The starting design is a nanobody (VHH) modelled against the UPF0235 protein DAMO_2978. Structures and outcomes alike are computed rather than measured, with each effect on binding judged from how a structure prediction model rates the interface.

Target sequence: MILVRQEGAAASFRVRLQPKASREAIDGEVDGVLRLRVNAPPVEGQANDACLRLLAKTLDLPISRLGIVAGQQARVKTIRVTDASADLLRTALNNLLEHPHD

Starting design: QVQLVESGGGLVQAGGSLRLSCAASGFTKRPKRMGWYRQAPGKQRELVAAINRLRYIKYADFVEGRFTISRGNAKNTVYLQMNSLSVEDTAVYYCATRLFRRGVIEKEYWGQGTQVTVSS

Structure prediction before any mutation:
């Protein structure tokens, strides 16, 4: 179950990013952290951009609603979604995990 | 089996209001986005408004604050409140949904449409 925190009008959660993957995907959950795969190399600007683009597409949100607020240089990153309910975001993220083999 | 059923269309005088409803059934997963599109005779189908399950809303520019999209208490209903209608709003209005899986559009579904006619 993905851990999501309400922070005023925004909500945050953590991802673990695997760069240089052969395809981009949501790749499961470990200890409340969402696992992602992106094609981009582990050059921080490129991998971070790919992470945000994948999340924006997956959540059906404009990319401007998403930001990395911690872990810019780490594989585990904290993502902030502006103007978001943590309850709705938690439900949306955990529904992505219904089919871990996809 | 997925079905979308629009209702609430009809004939209204300019300046008037209508409320459209869309009931969706047969989904095994909640749709991520539900929305309204319209098509006037001889024109391309165009977005009017959409809402996702995170309550992010997008309106077309021509809406100009006159319409409001909302979701019902049930996860499968969406409404479009249309105020200050003009003859340029005359069209068939379609409800549509998108299902996403792993960040990819998996399927789109469309209703049969409901006619909105605005008379001067």
């Amino acid at each position: 179950m993905i851990l999501v925190r309400q922070e005023g009008a925004a909500a945050s959660f953590r991802v673990r990013l695997q760069p240089k993957a052969s395809r981009e995907a949501i790749d499961g959950e470990v200890d409340g952290v969402l696992r992602l795969r992106v094609n981009a190399p582990p050059v921080e600007g490129q991998a971070n951009d790919a992470c945000l683009r994948l999340l924006a597409k997956t959540l059906d949100l404009p990319i401007s609603r998403l930001g990395i607020v911690a872990g810019q240089q780490a594989r585990v990153k904290t993502i902030r979604v502006t103007d978001a309910s943590a309850d709705l975001l938690r439900t949306a993220l955990n529904n992505l995990l219904e089919h871990p083999h996809d | 089996q997925v079905q979308l059923v629009e209702s609430g269309g009809g004939l209204v005088q300019a300046g008037g209001s209508l409320r459209l409803s869309c009931a969706a059934s047969g989904f095994t997963k909640r749709p991520k986005r539900m929305g309204w599109y319209r098509q006037a005779p001889g024109k391309q189908r165009e977005l009017v408004a959409a809402i996702n399950r995170l309550r992010y809303i997008k309106y077309a520019d021509f809406v100009e604050g006159r319409f409001t999209i909302s979701r019902g208490n049930a996860k499968n209903t969406v409404y479009l409140q249309m105020n200050s209608l003009s003859v340029e709003d005359t069209a068939v209005y379609y409800c549509a949904t998108r299902l996403f899986r792993r960040g990819v559009i998996e399927k789109e579904y469309w209703g049969q449409g409901t006619q909105v006619t605005v008379s001067s």

Residues are numbered sequentially along each chain, not by an antibody scheme. The binder's CDR2 lies against a largely hydrophobic patch formed by the target's helices and a connecting loop. Binder L54 sits among target L59, L61, L88 and L89, while binder R53, R55 and Y56 rest on target A92, L88 and the L61–P62 pair, respectively. Target D60 accepts a salt bridge from binder R33 and hydrogen bonds through its backbone to binder N52.

In CDR1, binder K32 hydrogen bonds to the backbone of target T58, and binder K29 pairs with target E98 and hydrogen bonds to H99. CDR3 meets target D102 through binder R102. Each trial is made from, and compared with, the working design, meaning the best variant so far.

## Trial 1: Y56F

Y56F in CDR2 gives a poorer predicted binder and is not kept. The tyrosine lies against target L61 and P62, whereas the phenylalanine variant cannot be placed reliably. Only the hydroxyl is removed, which suggests that it matters, although the starting contacts show no hydrogen bond that would explain why.

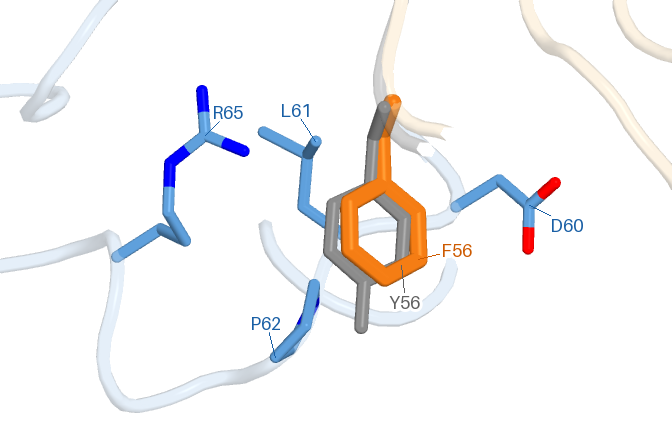
Binder Y56F near target D60, L61, P62 and R65, with the old side chain in gray, the new one in orange and target residues in blue. The close-ups each come from a single predicted structure, whose polar contacts are dashed; a bond that most other predictions lack is treated as absent in the text.

## Trial 2: N52L

With N52L in CDR2, the modelled interaction gets weaker, so asparagine stays. Its amide hydrogen bonds to the backbone of target D60, which the similarly sized leucine side chain cannot do. Losing that bond is a plausible cause, but the variant's pose is too uncertain to confirm it.

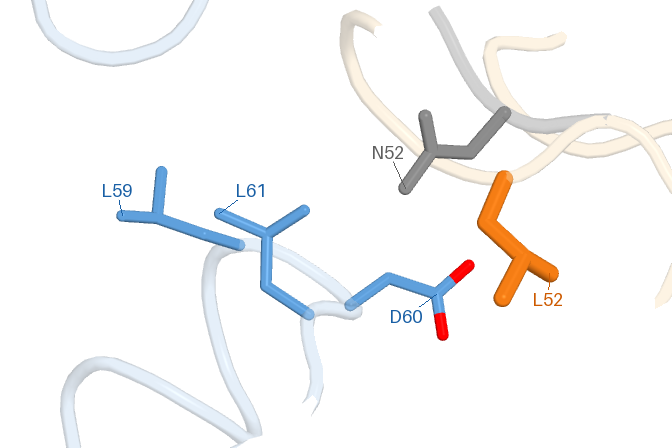
Binder N52L, laid onto the earlier design's pose, beside target L59, D60 and L61.

## Trial 3: L54V/Y56F

The CDR2 pair L54V/Y56F is a predicted loss, and the start remains the working design. Binder L54 normally reaches four target leucines and Y56 covers target L61 and P62, but the variant has no dependable pose. The shorter valine may underfill the patch. Its effect cannot be separated, however, from that of Y56F, which is unfavorable alone.

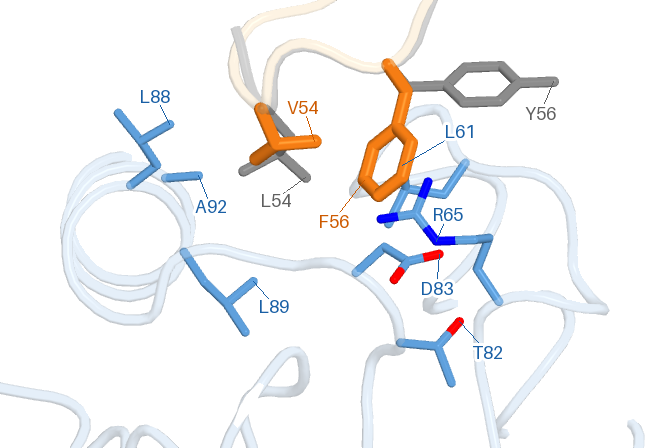
Binder L54V/Y56F, superposed on the earlier pose, with target residues including L61, R65, L88, L89 and A92.

## Trial 4: F100Q

F100Q in CDR3 is predicted to stabilize the complex and enters the working design. The phenylalanine has no consistent partner, while the glutamine rests against target L96. Binder N52 also gains a hydrogen bond to the backbone of target L59. A flexible, neutral amide may fit this position more easily than a rigid ring.

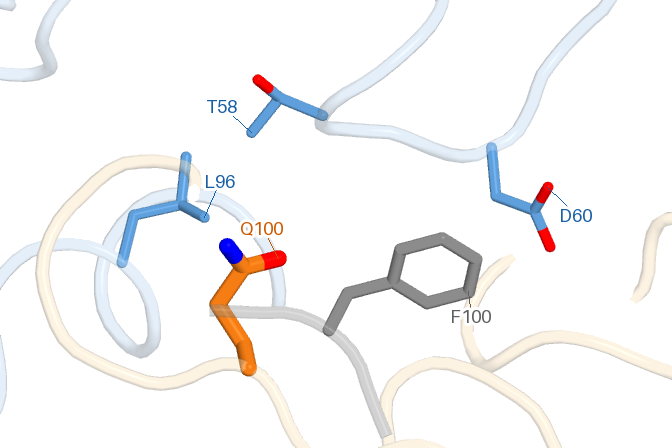
Binder F100Q with target T58, D60 and L96.

## Trial 5: Y56M

Y56M makes the modelled interaction much weaker and is discarded. The ring's contact with target L61 and P62 gives way to a complex of uncertain geometry. Since both methionine and phenylalanine fall short, hydrophobicity alone seems insufficient, and the position may need the ring and hydroxyl together.

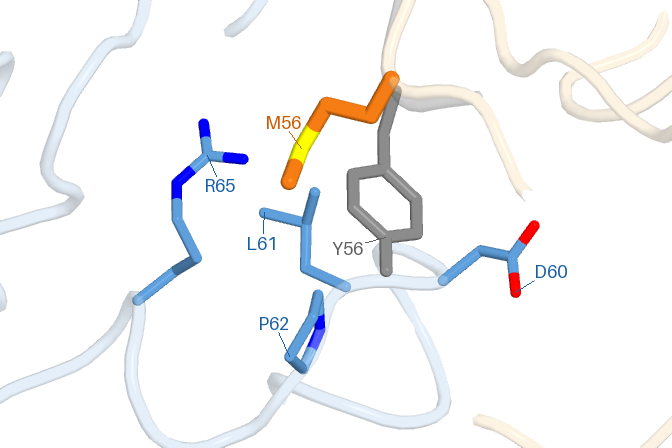
Binder Y56M, placed on the earlier pose, near target D60, L61, P62 and R65.

## Trial 6: R53Y

R53Y in CDR2 leaves predicted binding about the same and is not adopted. Tyrosine leans on target A92 just as arginine does. Alanine offers only a methyl group, so this contact probably relies on nonpolar surface and has little use for the positive charge.

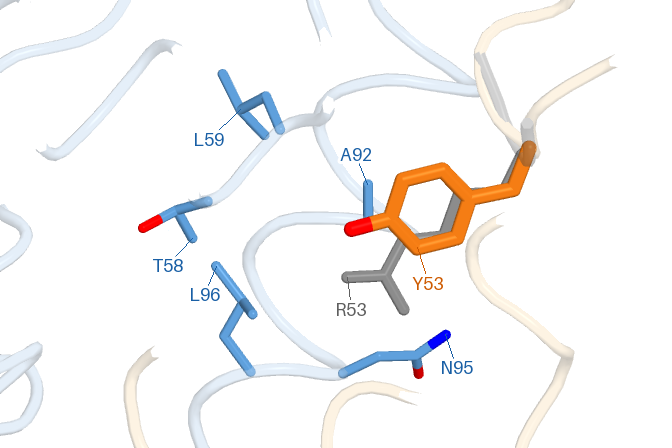
Binder R53Y with target T58, L59, A92, N95 and L96.

## Trial 7: G103D

G103D in CDR3 is a predicted gain and is carried forward. The glycine grazes target L96, whereas the aspartate lies at the edge of contact with target R23 and E24. Elsewhere, the backbone of binder T28 bonds to target H99, binder Q100 meets target K57, and binder R33 settles against target D60 as binder K32 leaves it. With so little direct contact, the aspartate may act by changing how the loop sits.

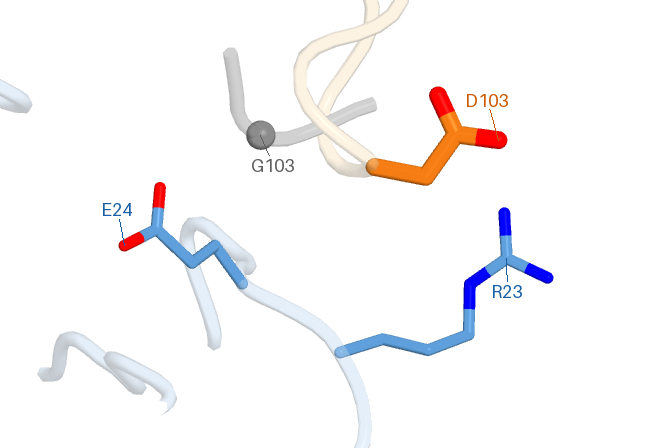
Binder G103D near target R23 and E24, with the old binder laid onto the new pose.

## Trial 8: R53L

R53L yields a better predicted binder and joins F100Q/G103D in the working design. Leucine keeps the contact with target A92 and adds N95, one helical turn away. Binder K29 now lies against target N95 and bonds to the backbones of N95 and E98, giving up a salt bridge to target D102. The bond from binder T28 to target H99 is lost, as is the contact of binder L54 with target L59. A compact aliphatic side chain appears to suit this helix face better than arginine or tyrosine.

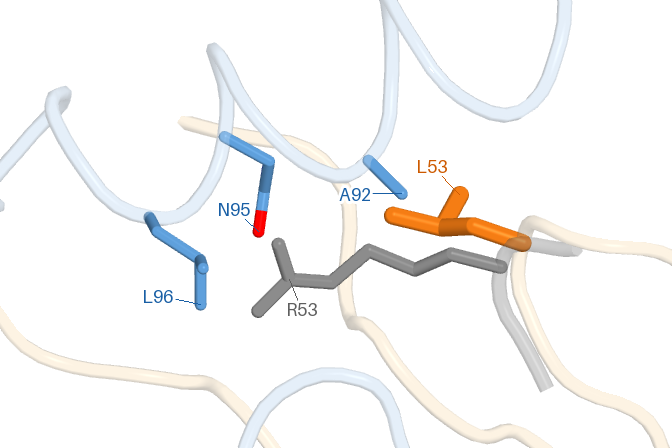
Binder R53L against target A92, N95 and L96.

## Trial 9: V104K

V104K in CDR3 is inferior by the score, and valine is retained. The valine lightly brushes target E24, L54, K57 and T58, while the lysine finds no lasting partner. Among other shifts, binder K29 loses target P100 and binder L53 loses target N95. A long cationic chain may be hard to accommodate beside the target's leucine and lysine.

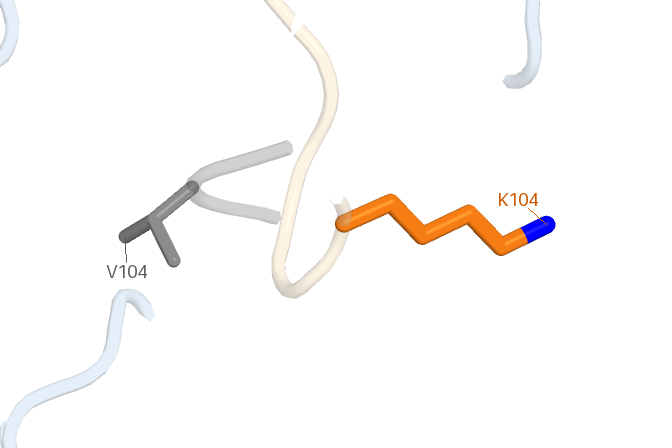
Binder V104K, with the old binder laid onto the new pose and no target residue near enough to draw.

## Trial 10: Q100D

Q100D is a large predicted loss and is rejected. Glutamine rests on target L96, but aspartate only skims target K57, and binder K29 loses its bonds to the backbones of target N95 and E98. Aspartate may be too short, and its charge costly to shield from water. Together with the phenylalanine result, this points to a neutral, polar side chain with some reach.

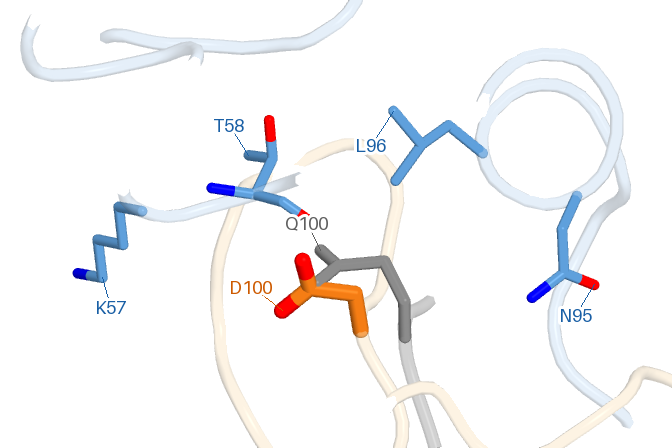
Binder Q100D with target K57, T58, N95 and L96.

## Trial 11: R33D/D103Y

R33D/D103Y, spanning CDR1 and CDR3, is predicted to destabilize the complex greatly, and neither mutation is kept. The salt bridge from binder R33 to target D60 is replaced by two neighboring negative charges. Binder Y103 makes far more contact than the aspartate did, lying along target E24, A25, I26 and T58 and bonding to the E24 backbone. Binder K29 trades its bonds to the target backbone for a salt bridge with target E98. Repulsion at target D60 is the likeliest cause of the loss, though neither mutation is tested alone.

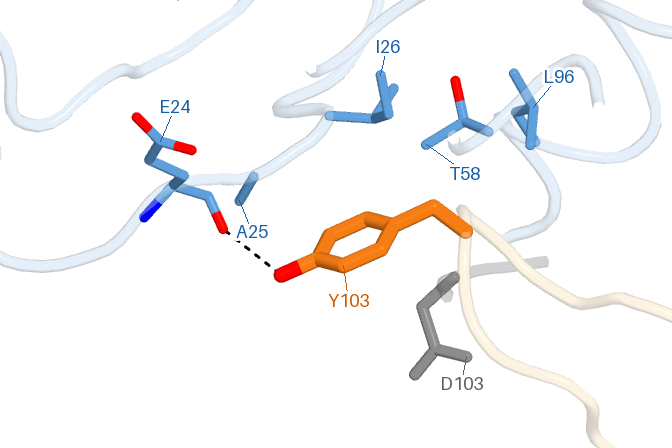
Binder D103Y near target E24, A25, I26, T58 and L96, with the old binder superposed on the new pose.

## Trial 12: L99G

L99G in CDR3 produces a much poorer predicted binder, so leucine stays. It has only a glancing contact with target P100, and glycine has none that persists. Binder K29 also loses target P100 and its bond to the E98 backbone, and binder L53 leaves target N95. The direct contact hardly explains so large an effect. Glycine may instead loosen a loop that leucine helps to shape.

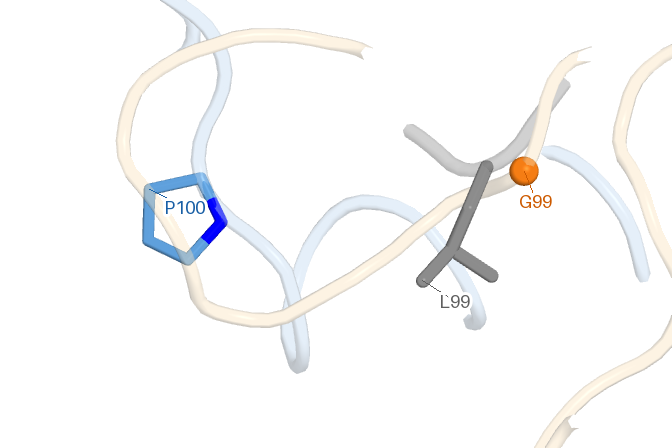
Binder L99G beside target P100.

## Trial 13: R102K

R102K in CDR3 is about level by the score, and the working design is unchanged. Arginine lies against target H99, whereas lysine makes no regular contact. That side-chain contact therefore seems to contribute little.

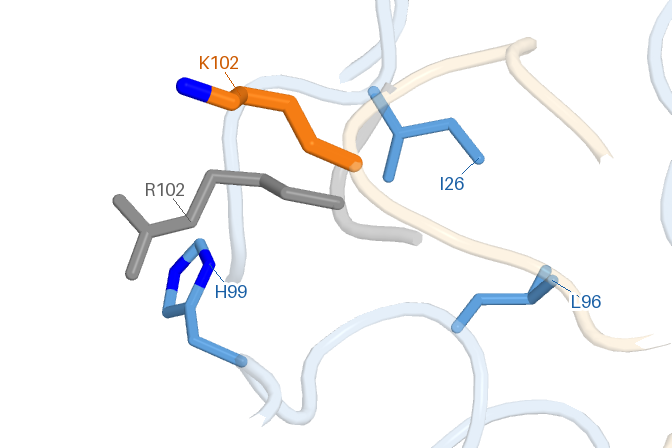
Binder R102K with target I26, L96 and H99.

## Trial 14: N52H

The modelled interaction gets far weaker with N52H, which is set aside. Binder N52 fits against target D60 and bonds to the backbones of both L59 and D60, while the histidine variant has no trustworthy placement. Histidine can form hydrogen bonds, but its ring is bulkier and presents them differently. With leucine also unfavorable, the site appears to need both the size and the polarity of asparagine.

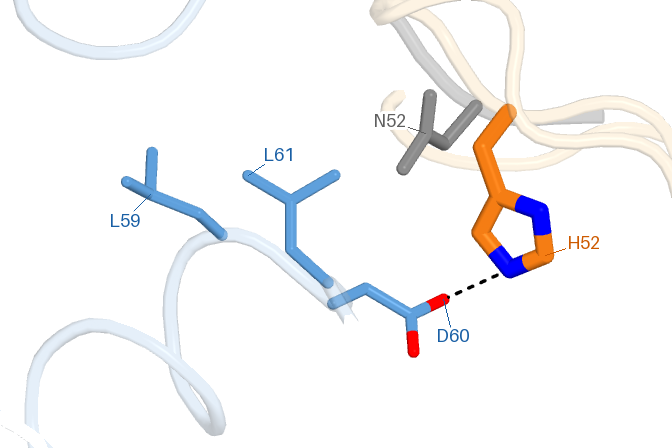
Binder N52H next to target L59, D60 and L61.

## Trial 15: R102Y

R102Y brings no clear predicted gain or loss, and arginine remains. Tyrosine takes over the contact with target H99 with no other change at the interface, suggesting that a positive charge is unnecessary here.

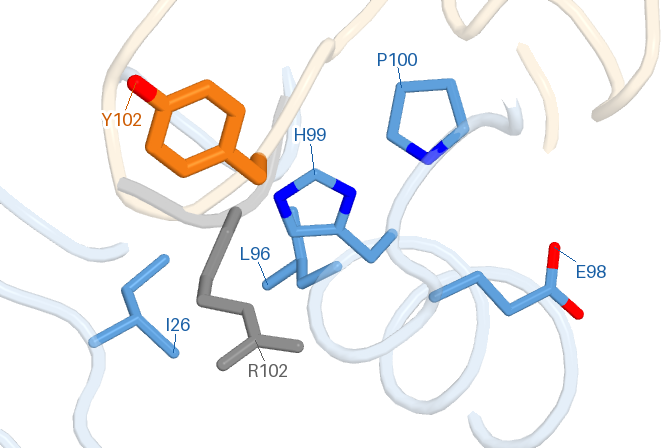
Binder R102Y with target I26, L96, E98, H99 and P100.

## Trial 16: R102H

With R102H, the modelled interaction is essentially unchanged, and the mutation is not taken up. Histidine only just reaches target H99, on which arginine rests. Arginine, lysine, tyrosine and histidine thus perform alike, which marks this binder position as tolerant.

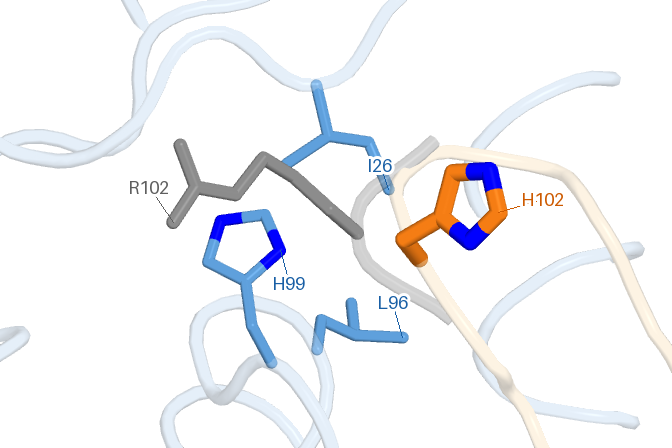
Binder R102H near target I26, L96 and H99.

## Trial 17: L54F

L54F in CDR2 is far inferior by the score and is dropped. Phenylalanine keeps the leucine's contacts with target L61, L88, L89 and A92 and adds L59. However, binder N52 loses its bond to the target L59 backbone while gaining one to D60, and binder K29 loses target P100 and its bond to the E98 backbone. The larger ring may displace its neighbors, so touching more of a hydrophobic patch need not mean fitting it better.

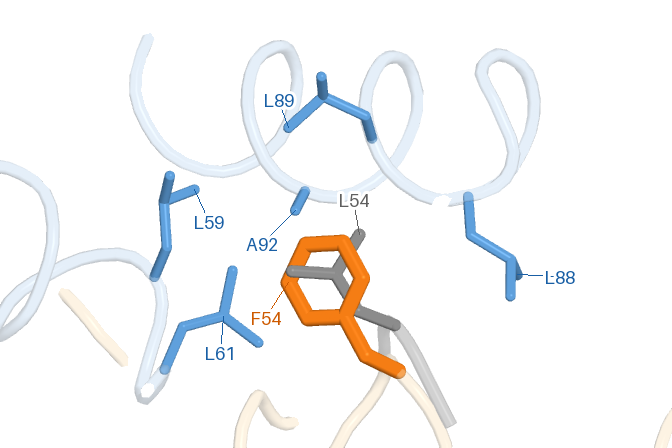
Binder L54F among target L59, L61, L88, L89 and A92.

## Trial 18: R55W/R101Y

R55W/R101Y makes the modelled interaction stronger, and both mutations pass into the working design. In CDR2, tryptophan replaces arginine against target L88. In CDR3, binder Y101 lies on target H101, where the arginine had formed a salt bridge with target D102. Binder Q100 moves from target L96 to a hydrogen bond with T58, and binder L54 exchanges target A92 for L59. Broad aromatic faces may suit the target's leucine and histidine, but the gain cannot be assigned to either mutation.

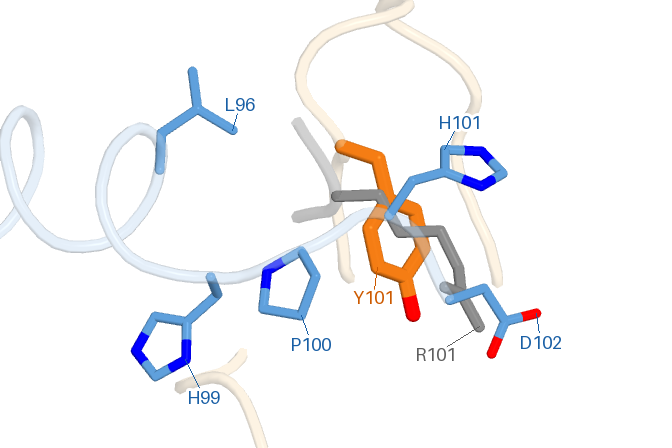
Binder R101Y with target L96, H99, P100, H101 and D102.

## Trial 19: Y101W/D103N

The CDR3 pair Y101W/D103N is a predicted loss and is not retained. Tryptophan lies on target H99 and P100 instead of H101. Asparagine bonds to the backbones of target E24 and I26 and contacts A25 and I26, where aspartate only grazed E24. Meanwhile, binder K32 loses its bond to the target K57 backbone, and binder R33 and N52 no longer fit closely against target D60. The new CDR3 contacts may come at the expense of that central region, although the two mutations' shares are unknown.

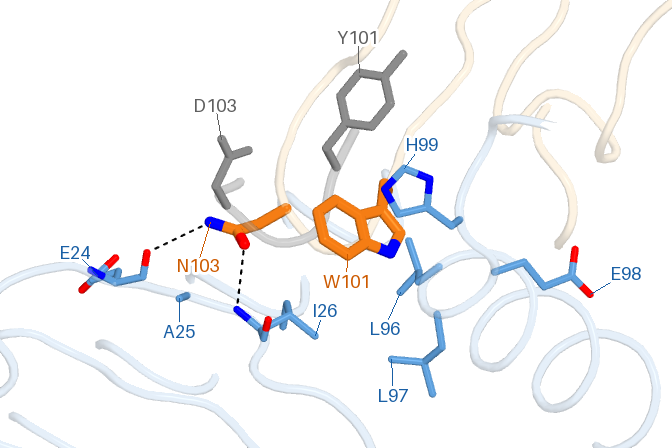
Binder Y101W/D103N with target E24, A25, I26 and L96 through H99.

## The best design and what the predictions favor

The best design of the series carries R53L/R55W/F100Q/R101Y/G103D. It is a far better predicted binder than the start, and its interface is modelled with confidence.

Final design: QVQLVESGGGLVQAGGSLRLSCAASGFTKRPKRMGWYRQAPGKQRELVAAINLLWYIKYADFVEGRFTISRGNAKNTVYLQMNSLSVEDTAVYYCATRLQYRDVIEKEYWGQGTQVTVSS

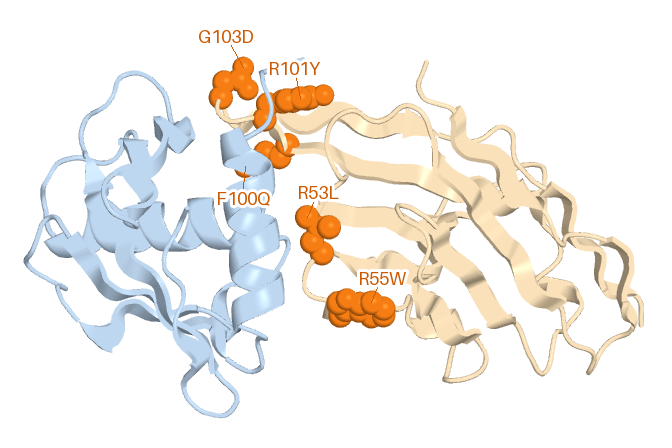
The whole final complex, with the target in pale blue, the binder in pale orange and side chains that differ from the start as orange spheres.

The predictions favor a closely fitted CDR2 over the target's leucine-rich patch. Binder position 54 does best with leucine, set among target L59, L61, L88 and L89. Beside it, the binder benefits from leucine at 53 against target A92 and tyrosine at 56 against target L61 and P62. The neighboring polar contacts appear to need precise partners: binder N52 for the backbones of target L59 and D60, and probably binder R33 for the D60 charge. Binder K29, R30 and K32 add hydrogen bonds at target N95 and K57, though these positions are not varied.

In CDR3, the predictions favor neutral glutamine at 100, which bonds to target T58. They also prefer leucine at 99 and aspartate at 103 to glycine, perhaps for loop shape, and retain valine at 104 against target E24, A25 and L54. Binder W55 and Y101 are supported only as a pair. Binder position 102 accepts every side chain tried, and in the final complex its hydrogen bond to target I26 runs through the backbone.

The binder changes to avoid, by these predictions, are a bulky ring at 54, replacement of N52 or Y56, glycine at 99, lysine at 104, and a negative charge at 100 or, probably, at 33. Added contacts elsewhere do not appear to compensate for disturbing the fit around target L59 and D60.